# Binding a charged, partly hydrophobic site on a 3CxxC-type domain

This site posed a problem of mixed chemistry: an acidic strand and nearby basic side chains lay alongside a loop in which hydrophobic residues were interspersed with carboxylates. A binder had to cover nonpolar surface without stranding the surrounding charges. The target was a 3CxxC-type domain-containing protein from leotiomyceta, and its partner a 94-residue minibinder. All structures and binding effects were computed, not measured.

Target sequence: MSSQRRKPVVERWSLYPRLHDRVARLLKEEGLKFKFYNVDNDINDIDECDTNIMGRFKCHNRGCSSSGWSSKKIAITIRMYPGYKYNARVYHQRCKSCNNLSRPVLDESYAERVTYWIKKWNGVEVERPDISGESNSPHNSQLCEGCKAGHCNGFVDDWEID

Starting binder: SILDELAEALGARYRRRRNFDDPDFDDNTIEVVFMVPASQFGGQNPLEALKERAKAFFKENPADYPDYRYHAALAYENDDGEIFLRVRSKRRPQ

Folding the sequences together gives this model.
Amino acid sequence: MSSQRRKPVVERWSLYPRLHDRVARLLKEEGLKFKFYNVDNDINDIDECDTNIMGRFKCHNRGCSSSGWSSKKIAITIRMYPGYKYNARVYHQRCKSCNNLSRPVLDESYAERVTYWIKKWNGVEVERPDISGESNSPHNSQLCEGCKAGHCNGFVDDWEID
Amino acid sequence: SILDELAEALGARYRRRRNFDDPDFDDNTIEVVFMVPASQFGGQNPLEALKERAKAFFKENPADYPDYRYHAALAYENDDGEIFLRVRSKRRPQ
Repeated sequence: MSSQRRKPVVERWSLYPRLHDRVARLLKEEGLKFKFYNVDNDINDIDECDTNIMGRFKCHNRGCSSSGWSSKKIAITIRMYPGYKYNARVYHQRCKSCNNLSRPVLDESYAERVTYWIKKWNGVEVERPDISGESNSPHNSQLCEGCKAGHCNGFVDDWEID
Repeated sequence: SILDELAEALGARYRRRRNFDDPDFDDNTIEVVFMVPASQFGGQNPLEALKERAKAFFKENPADYPDYRYHAALAYENDDGEIFLRVRSKRRPQ
């Protein structure tokens, strides 16, 4: 009968509470203690930052021949809340072949970026990490849920007003 | 403010972006995201129509603000029929 199939991804973004331990370890090095806030909203946050992280996607559509893709431009919104709490909304992307949503598997850049902004907002002097390597692939904003939500820096068309 | 006037001209709501991870973002940078219903453009290419309307607004209101320069970038139309227009302004250093 059918082999094990992947569940469809229907969410446009996700939280990654399982990555908190890595963030907590890095923050502890500077004497900071934060809890992961498992509520995804923009109510009562004290600060936020849109940035990019890196990871890999797989296409979940069984009928699609795509083997997956890597991205250096995964959109993320990092938020800090009162009471030493934070979270980070990681935006999903769509397969360019079938348009189905995919939730990324993230690399070390998640903890690096989240930690950098939390430290910065708490007055810790830190060196800015490499935000992202240059991408040789065109960034297609229609495939990025962060751009569709107005939170993606990767952009299509800049023009100067003079 | 000129941002309120632009929002009126676009039929838009807007929000300030507080931070984004850009080496050129500093304390002198303001960025605003306008949220514009695409339906008001009546079947034209909404992204291009919005871009031209914003350009026309800024030409009609030339920036004689000695401390600011304006740059705009366009976001994409989402599945709900909203277009996001980003407007960045950078205050000149003292």

Each variant was made from the best design so far, called the template. Mutations always refer to the binder.

## 1. A54L+Y76N

A54L+Y76N was predicted to strengthen binding and became the template. In the binder's second helix, Leu54 reached target Ile161, whereas alanine had rested against Trp159. Loop residue Asn76 gave up tyrosine's packing on target Ser141 and Phe155 and only grazed Gln142. Binder Val33 and Leu47 also picked up target Phe155 and Trp159, respectively. Better hydrophobic coverage may have helped, but neither mutation was tested alone.

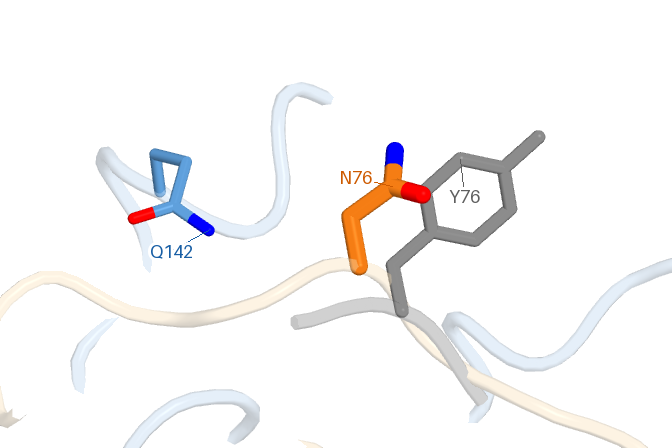
Y76N near target Gln142, with the old side chain overlaid in gray, the new one in orange and the target in blue. Here and below, any dashes link polar atoms that lie close in one sampled model; only those that persist from model to model count as bonds in the text.

## 2. R18Y+A72F

Predicted binding was reduced by R18Y+A72F. The binder's loop residue Arg18 had formed a salt bridge with target Asp45, while neutral tyrosine found no lasting partner. In the third strand, Phe72 kept alanine's contacts, but binder Leu54 and Tyr70 lost target Ile161, suggesting that the ring crowded its neighbours.

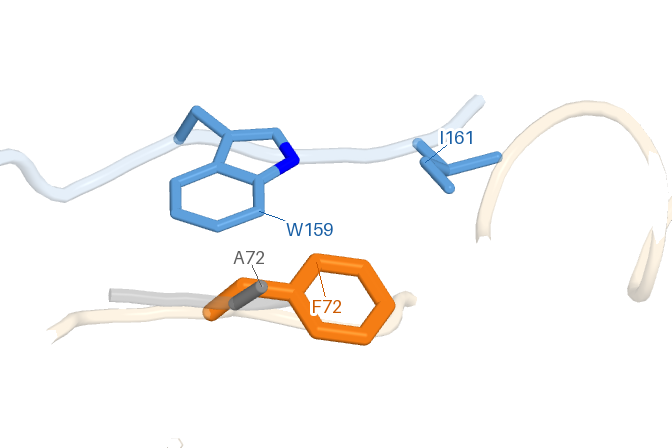
A72F beside target Trp159 and Ile161.

## 3. D22E

D22E left predicted binding essentially unchanged, and the template was retained. Either acid at this loop position only brushed target Arg128, so the extra methylene apparently offered no useful reach.

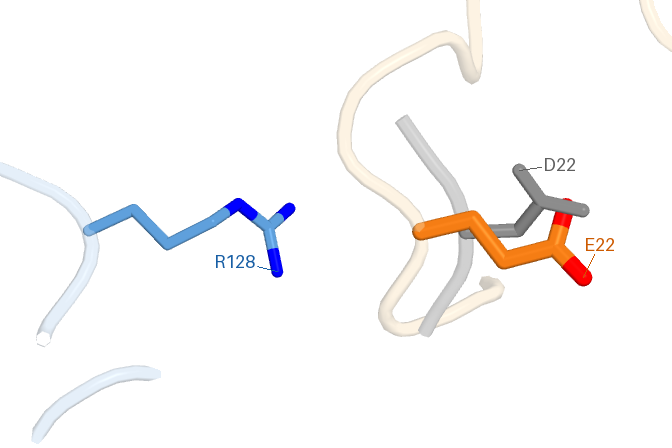
D22E near target Arg128.

## 4. A72L+D79E

A72L+D79E was predicted to weaken binding. Binder Leu72 still touched target Trp159 but lost the backbone hydrogen bond to it and the packing on Ile161. Loop residue Glu79 preserved the salt bridge to target Lys148 without aspartate's close packing. A branched side chain may have fitted poorly where the two backbones met.

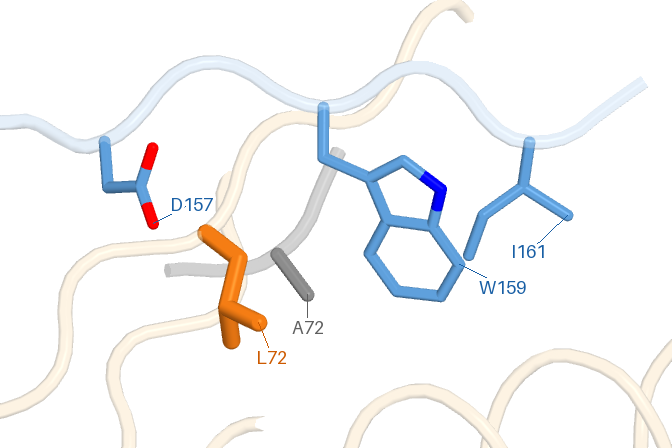
A72L with target Asp157, Trp159 and Ile161.

## 5. A72L+E77Y

With A72L+E77Y, predicted binding was reduced. Binder Leu72 kept its backbone bond to target Trp159 this time, yet again lost Ile161, making that packing the more consistent suspect. In the following loop, Tyr77 lacked the backbone hydrogen bond that glutamate had made to target Gln142, which could also have mattered.

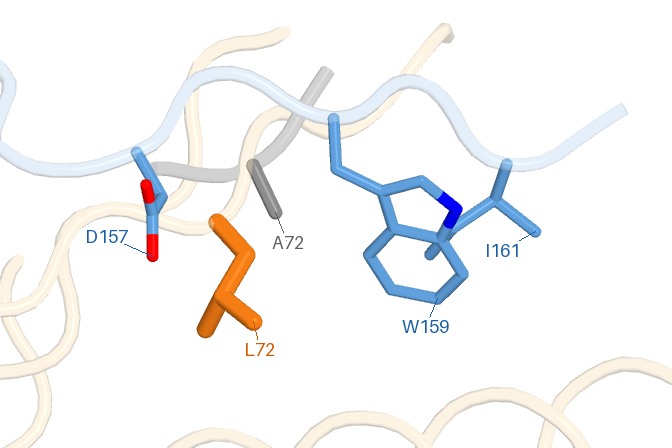
A72L alongside target Asp157, Trp159 and Ile161.

## 6. A73S+F84Q

The A73S+F84Q variant was predicted to bind more weakly. In the third strand, Ser73 retained target Asp158 but lost Phe155. In the fourth, Gln84 stayed on target Gly150 and Phe155, trading phenylalanine's packing on Lys148 and Ala149 for a hydrogen bond to the Cys147 backbone. That bond perhaps could not repay the lost nonpolar contact.

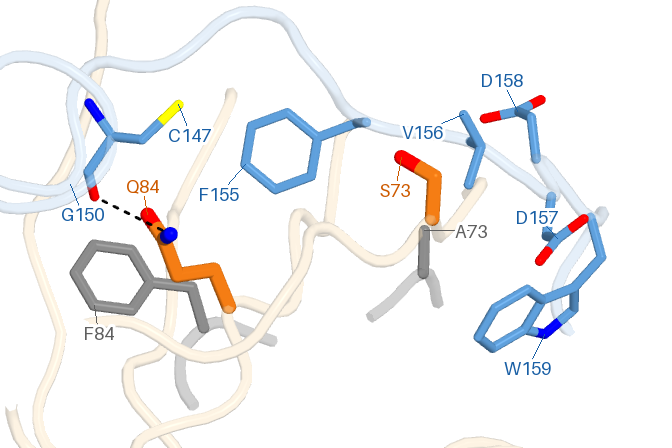
F84Q and A73S with target residues including Cys147, Gly150, Phe155 and Asp158.

## 7. F20K+L47P

F20K+L47P sharply reduced predicted binding. The binder's loop residue Phe20 had lain against target Asp50 and Asn153, whereas lysine merely skimmed Asp47 and Trp117. Neighbouring binder Asn19 lost its packing too. Pro47 gave up leucine's contact with target Trp159 and, lacking a backbone NH, may have disturbed the second helix.

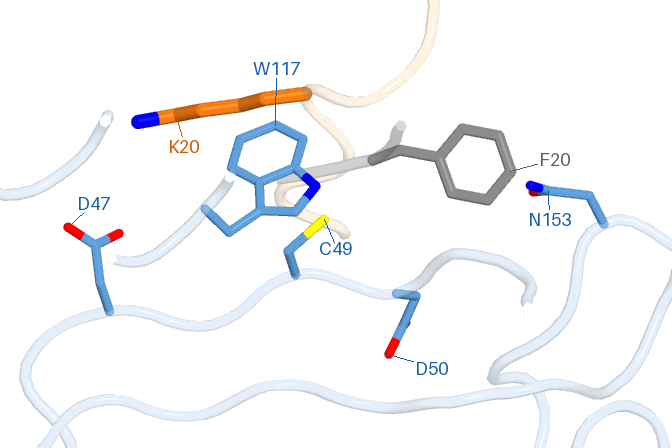
F20K among target Asp47, Cys49, Asp50, Trp117 and Asn153.

## 8. D21Y

On its own, D21Y was predicted to weaken binding. The binder's loop residue Asp21 had hydrogen-bonded to target Thr51, touched Trp117 and formed salt bridges with Arg113 and Arg128. Tyrosine kept the backbone bond to target Asp50 and leaned on Arg128, but lost the rest. A compact carboxylate seemed better suited to this basic patch.

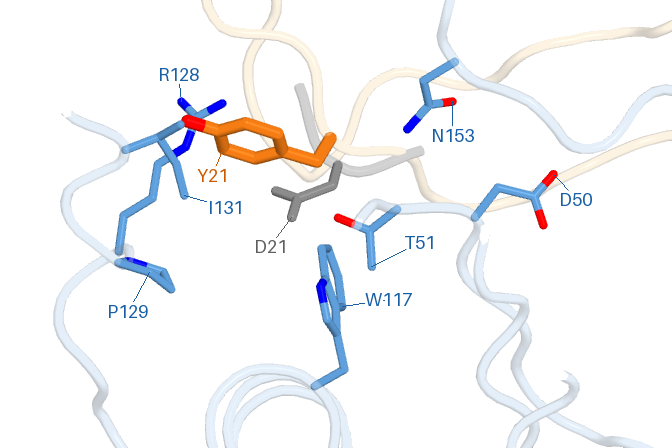
D21Y with target residues including Asp50, Thr51, Trp117 and Arg128.

## 9. K55Y+F58A

Predicted binding fell with K55Y+F58A, both in the second helix. Binder Lys55 had been marginal at the interface, and tyrosine made no stable contact. Binder Phe58 had covered target Ile161, which alanine scarcely reached, so removing that ring was the likelier cause.

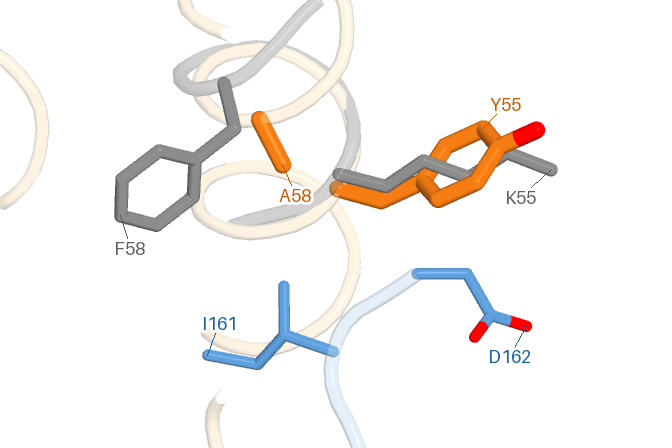
K55Y and F58A near target Ile161 and Asp162.

## 10. L47A+F84P

L47A+F84P improved predicted binding, and both mutations were carried forward. Binder Ala47 lost target Trp159, while Pro84 kept target Gly150 and Phe155 but released Lys148 and Ala149. Binder Met35 now reached target Ala149, and binder Arg18 met target Asp47. Smaller side chains may have allowed repacking, although the mutated residues' own contacts did not explain the gain.

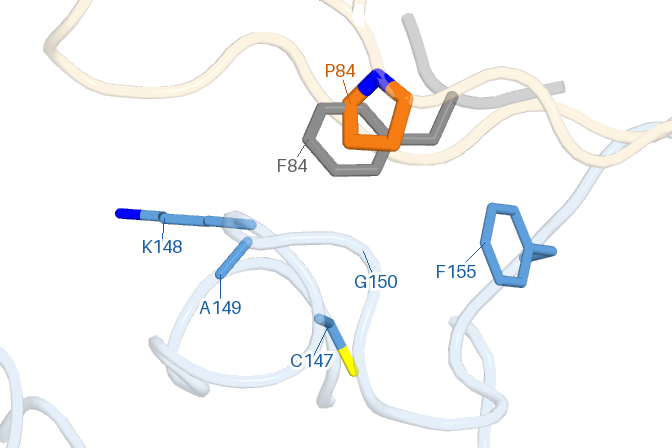
F84P beside target Cys147, Lys148, Ala149, Gly150 and Phe155.

## 11. R15I+R86P

R15I+R86P was predicted to weaken binding greatly. In the binder's first strand, Arg15 had paired with target Glu48 and Asp50 and hydrogen-bonded to Gly150 and His151. In the fourth, Arg86 had engaged target Asn153, Phe155 and Asp158. The variant could not be placed reliably, leaving its contacts unknown, but neither replacement could supply arginine's charge or side-chain hydrogen bonds.

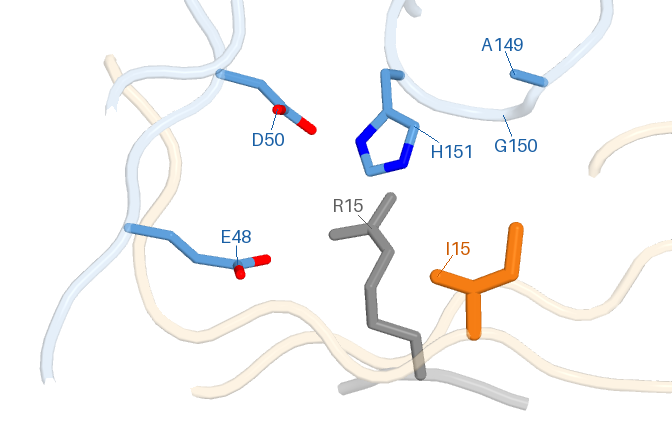
R15I with target Glu48, Asp50, Ala149, Gly150 and His151.

## 12. F20E+N76L

For F20E+N76L, predicted binding was reduced. Binder Glu20 exchanged phenylalanine's packing on target Asp50, Cys152 and Asn153 for contacts including hydrogen bonds to Thr51 and Trp117 and a salt bridge to Arg128. Meanwhile, binder Arg18 lost target Asp45, and Leu76 could not make asparagine's hydrogen bond to target Ser141. The new polar contacts apparently did not cover those losses.

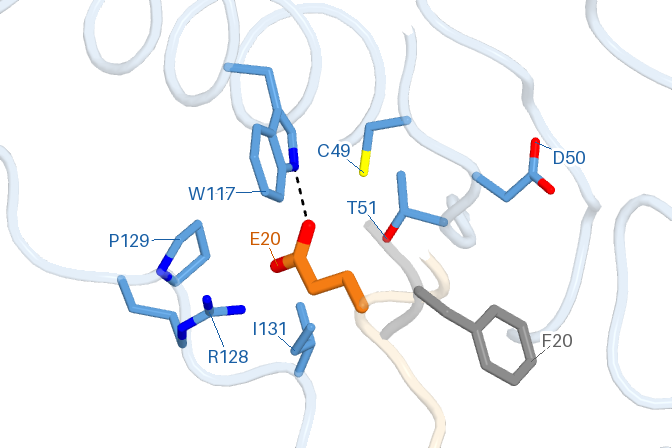
F20E, overlaid near target residues including Asp50, Thr51, Trp117 and Arg128.

## 13. R69Y+P84E

R69Y+P84E brought a large drop in predicted binding. In the third strand, Tyr69 still touched target Glu160 but lacked arginine's salt bridge. Binder Glu84 left target Gly150 and Phe155, plausibly because a charge suited that nonpolar surface poorly. The whole binder shifted, and its Arg15 lost the salt bridges to target Glu48 and Asp50.

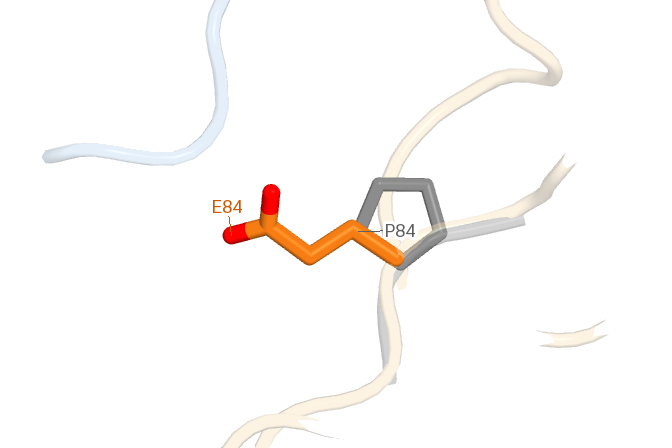
P84E in overlay, with no target residue close enough to be drawn.

## 14. E82T

E82T was predicted to weaken binding substantially. Neither residue at this fourth-strand position made a steady target contact. Elsewhere, binder Phe20, Met35 and Leu54 lost packing on target Cys152, Ala149 and Trp159, respectively. An indirect structural effect was possible, but the contacts gave no clear explanation.

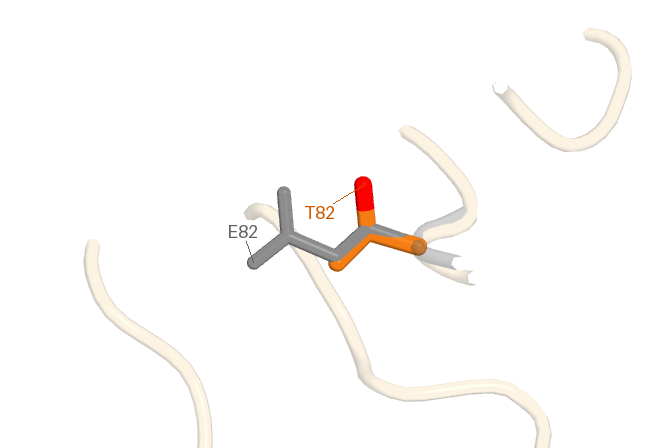
E82T in overlay, with no target residue within drawing distance.

## 15. A73G

Predicted binding was improved by A73G, which joined the template. Binder Ala73 had packed against target Phe155 and Asp158, whereas glycine only lightly touched the stretch from Phe155 to Trp159. Binder Asn76 gained target Lys148, and binder Asp79 no longer sat near the like-charged target Glu145. Removing the methyl group may have let the chains settle together more comfortably.

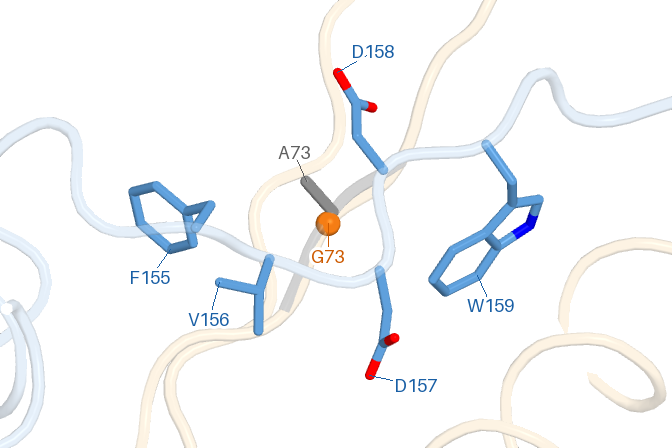
A73G along target Phe155, Val156, Asp157, Asp158 and Trp159.

## 16. A72R+D79Y

A72R+D79Y greatly reduced predicted binding. Binder Arg72 lay against target Phe155, abandoning alanine's backbone bond to Trp159 and its packing on Trp159 and Ile161. Binder Tyr70 also lost its backbone bond to target Ile161, as though the tail had peeled away. Binder Tyr79 touched target Arg12 but replaced the salt bridge to Arg94 with a hydrogen bond.

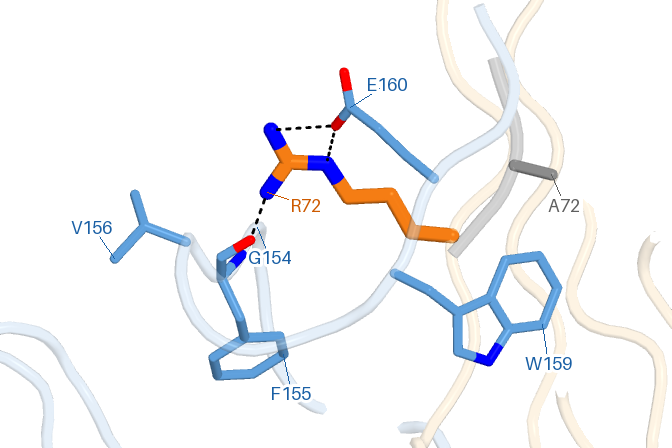
A72R, overlaid near target Gly154, Phe155, Val156, Trp159 and Glu160.

## 17. D22E+L85R

The D22E+L85R variant was predicted to bind far more weakly. Binder Glu22 lost aspartate's hydrogen bond to target Asn153. Fourth-strand Leu85 had grazed target Phe155 and Trp159, while arginine found no partner, and binder Leu74 lost its backbone bond to target Val156. D22E had been neutral earlier, casting suspicion on L85R, though that older template lacked the bond from Asp22 to target Asn153.

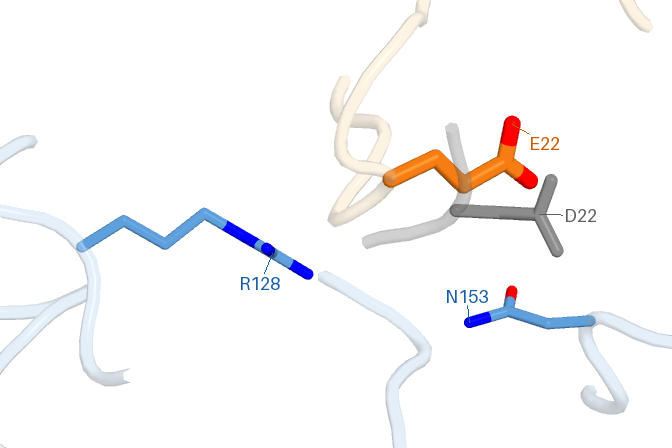
D22E near target Arg128 and Asn153.

## 18. N19R+M35L

N19R+M35L was predicted to weaken binding severely. In the binder's loop, Arg19 kept backbone pairing with the target but lost asparagine's hydrogen bond to target Asp47 and packing on Cys49. It also brought positive charge near target Lys120, probably a source of repulsion. In the second strand, Leu35 lost methionine's contact with target Ala149.

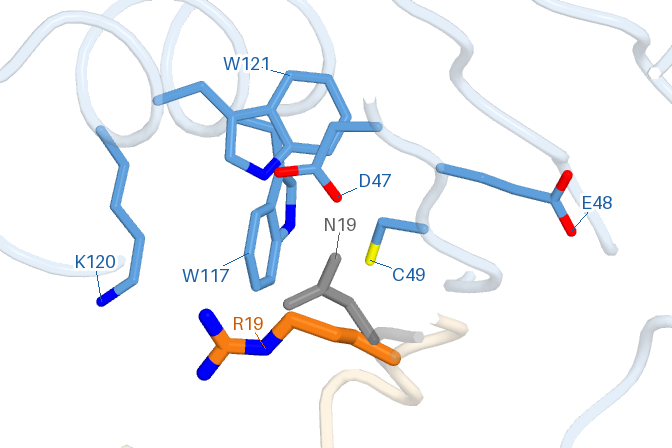
N19R among target Asp47, Glu48, Cys49, Trp117, Lys120 and Trp121.

## What the predictions favored

The best design was variant 15, carrying L47A+A54L+A73G+Y76N+F84P, and its predicted binding was much improved over the start.

Final binder: SILDELAEALGARYRRRRNFDDPDFDDNTIEVVFMVPASQFGGQNPAEALKERLKAFFKENPADYPDYRYHAGLANENDDGEIPLRVRSKRRPQ

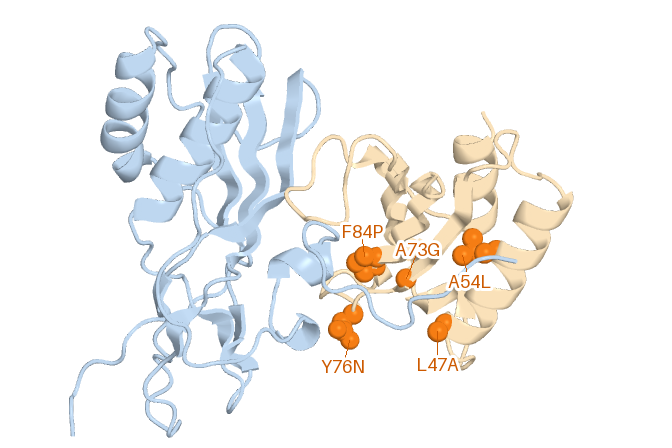
The final complex, with the target pale blue, the binder pale orange and the side chains changed from the start as orange spheres.

On the polar side of this confidently modelled interface, the predictions favored matched charges and compact hydrogen-bonding groups. Binder Arg15, Arg17 and Arg18 faced target Asp45, Glu48 and Asp50. Binder Asn19 bonded to target Asp47, binder Phe20 laid its ring on target Asp50 and Asn153, and binder Asp21 answered target Arg113 and Arg128. Of these binder positions, only Asp21 was tested in isolation.

Along the target's tail, the predictions favored small strand residues flanked by larger hydrophobic ones. With alanine at 72 and glycine at 73, binder positions 70, 72 and 74 paired with the target backbone. Binder Leu54 covered target Trp159 and shared Ile161 with binder Phe58, while binder Val33, Pro84 and Arg86 met target Phe155.

The changes to avoid, judging mostly from paired mutations, were bulk at binder position 72, polar or charged side chains at 84 and 85, positive charge at 19 or 20, and removal of the interface arginines. Binder Glu82 was also worth keeping: although it had no steady target contact, replacing it with threonine carried a large predicted cost.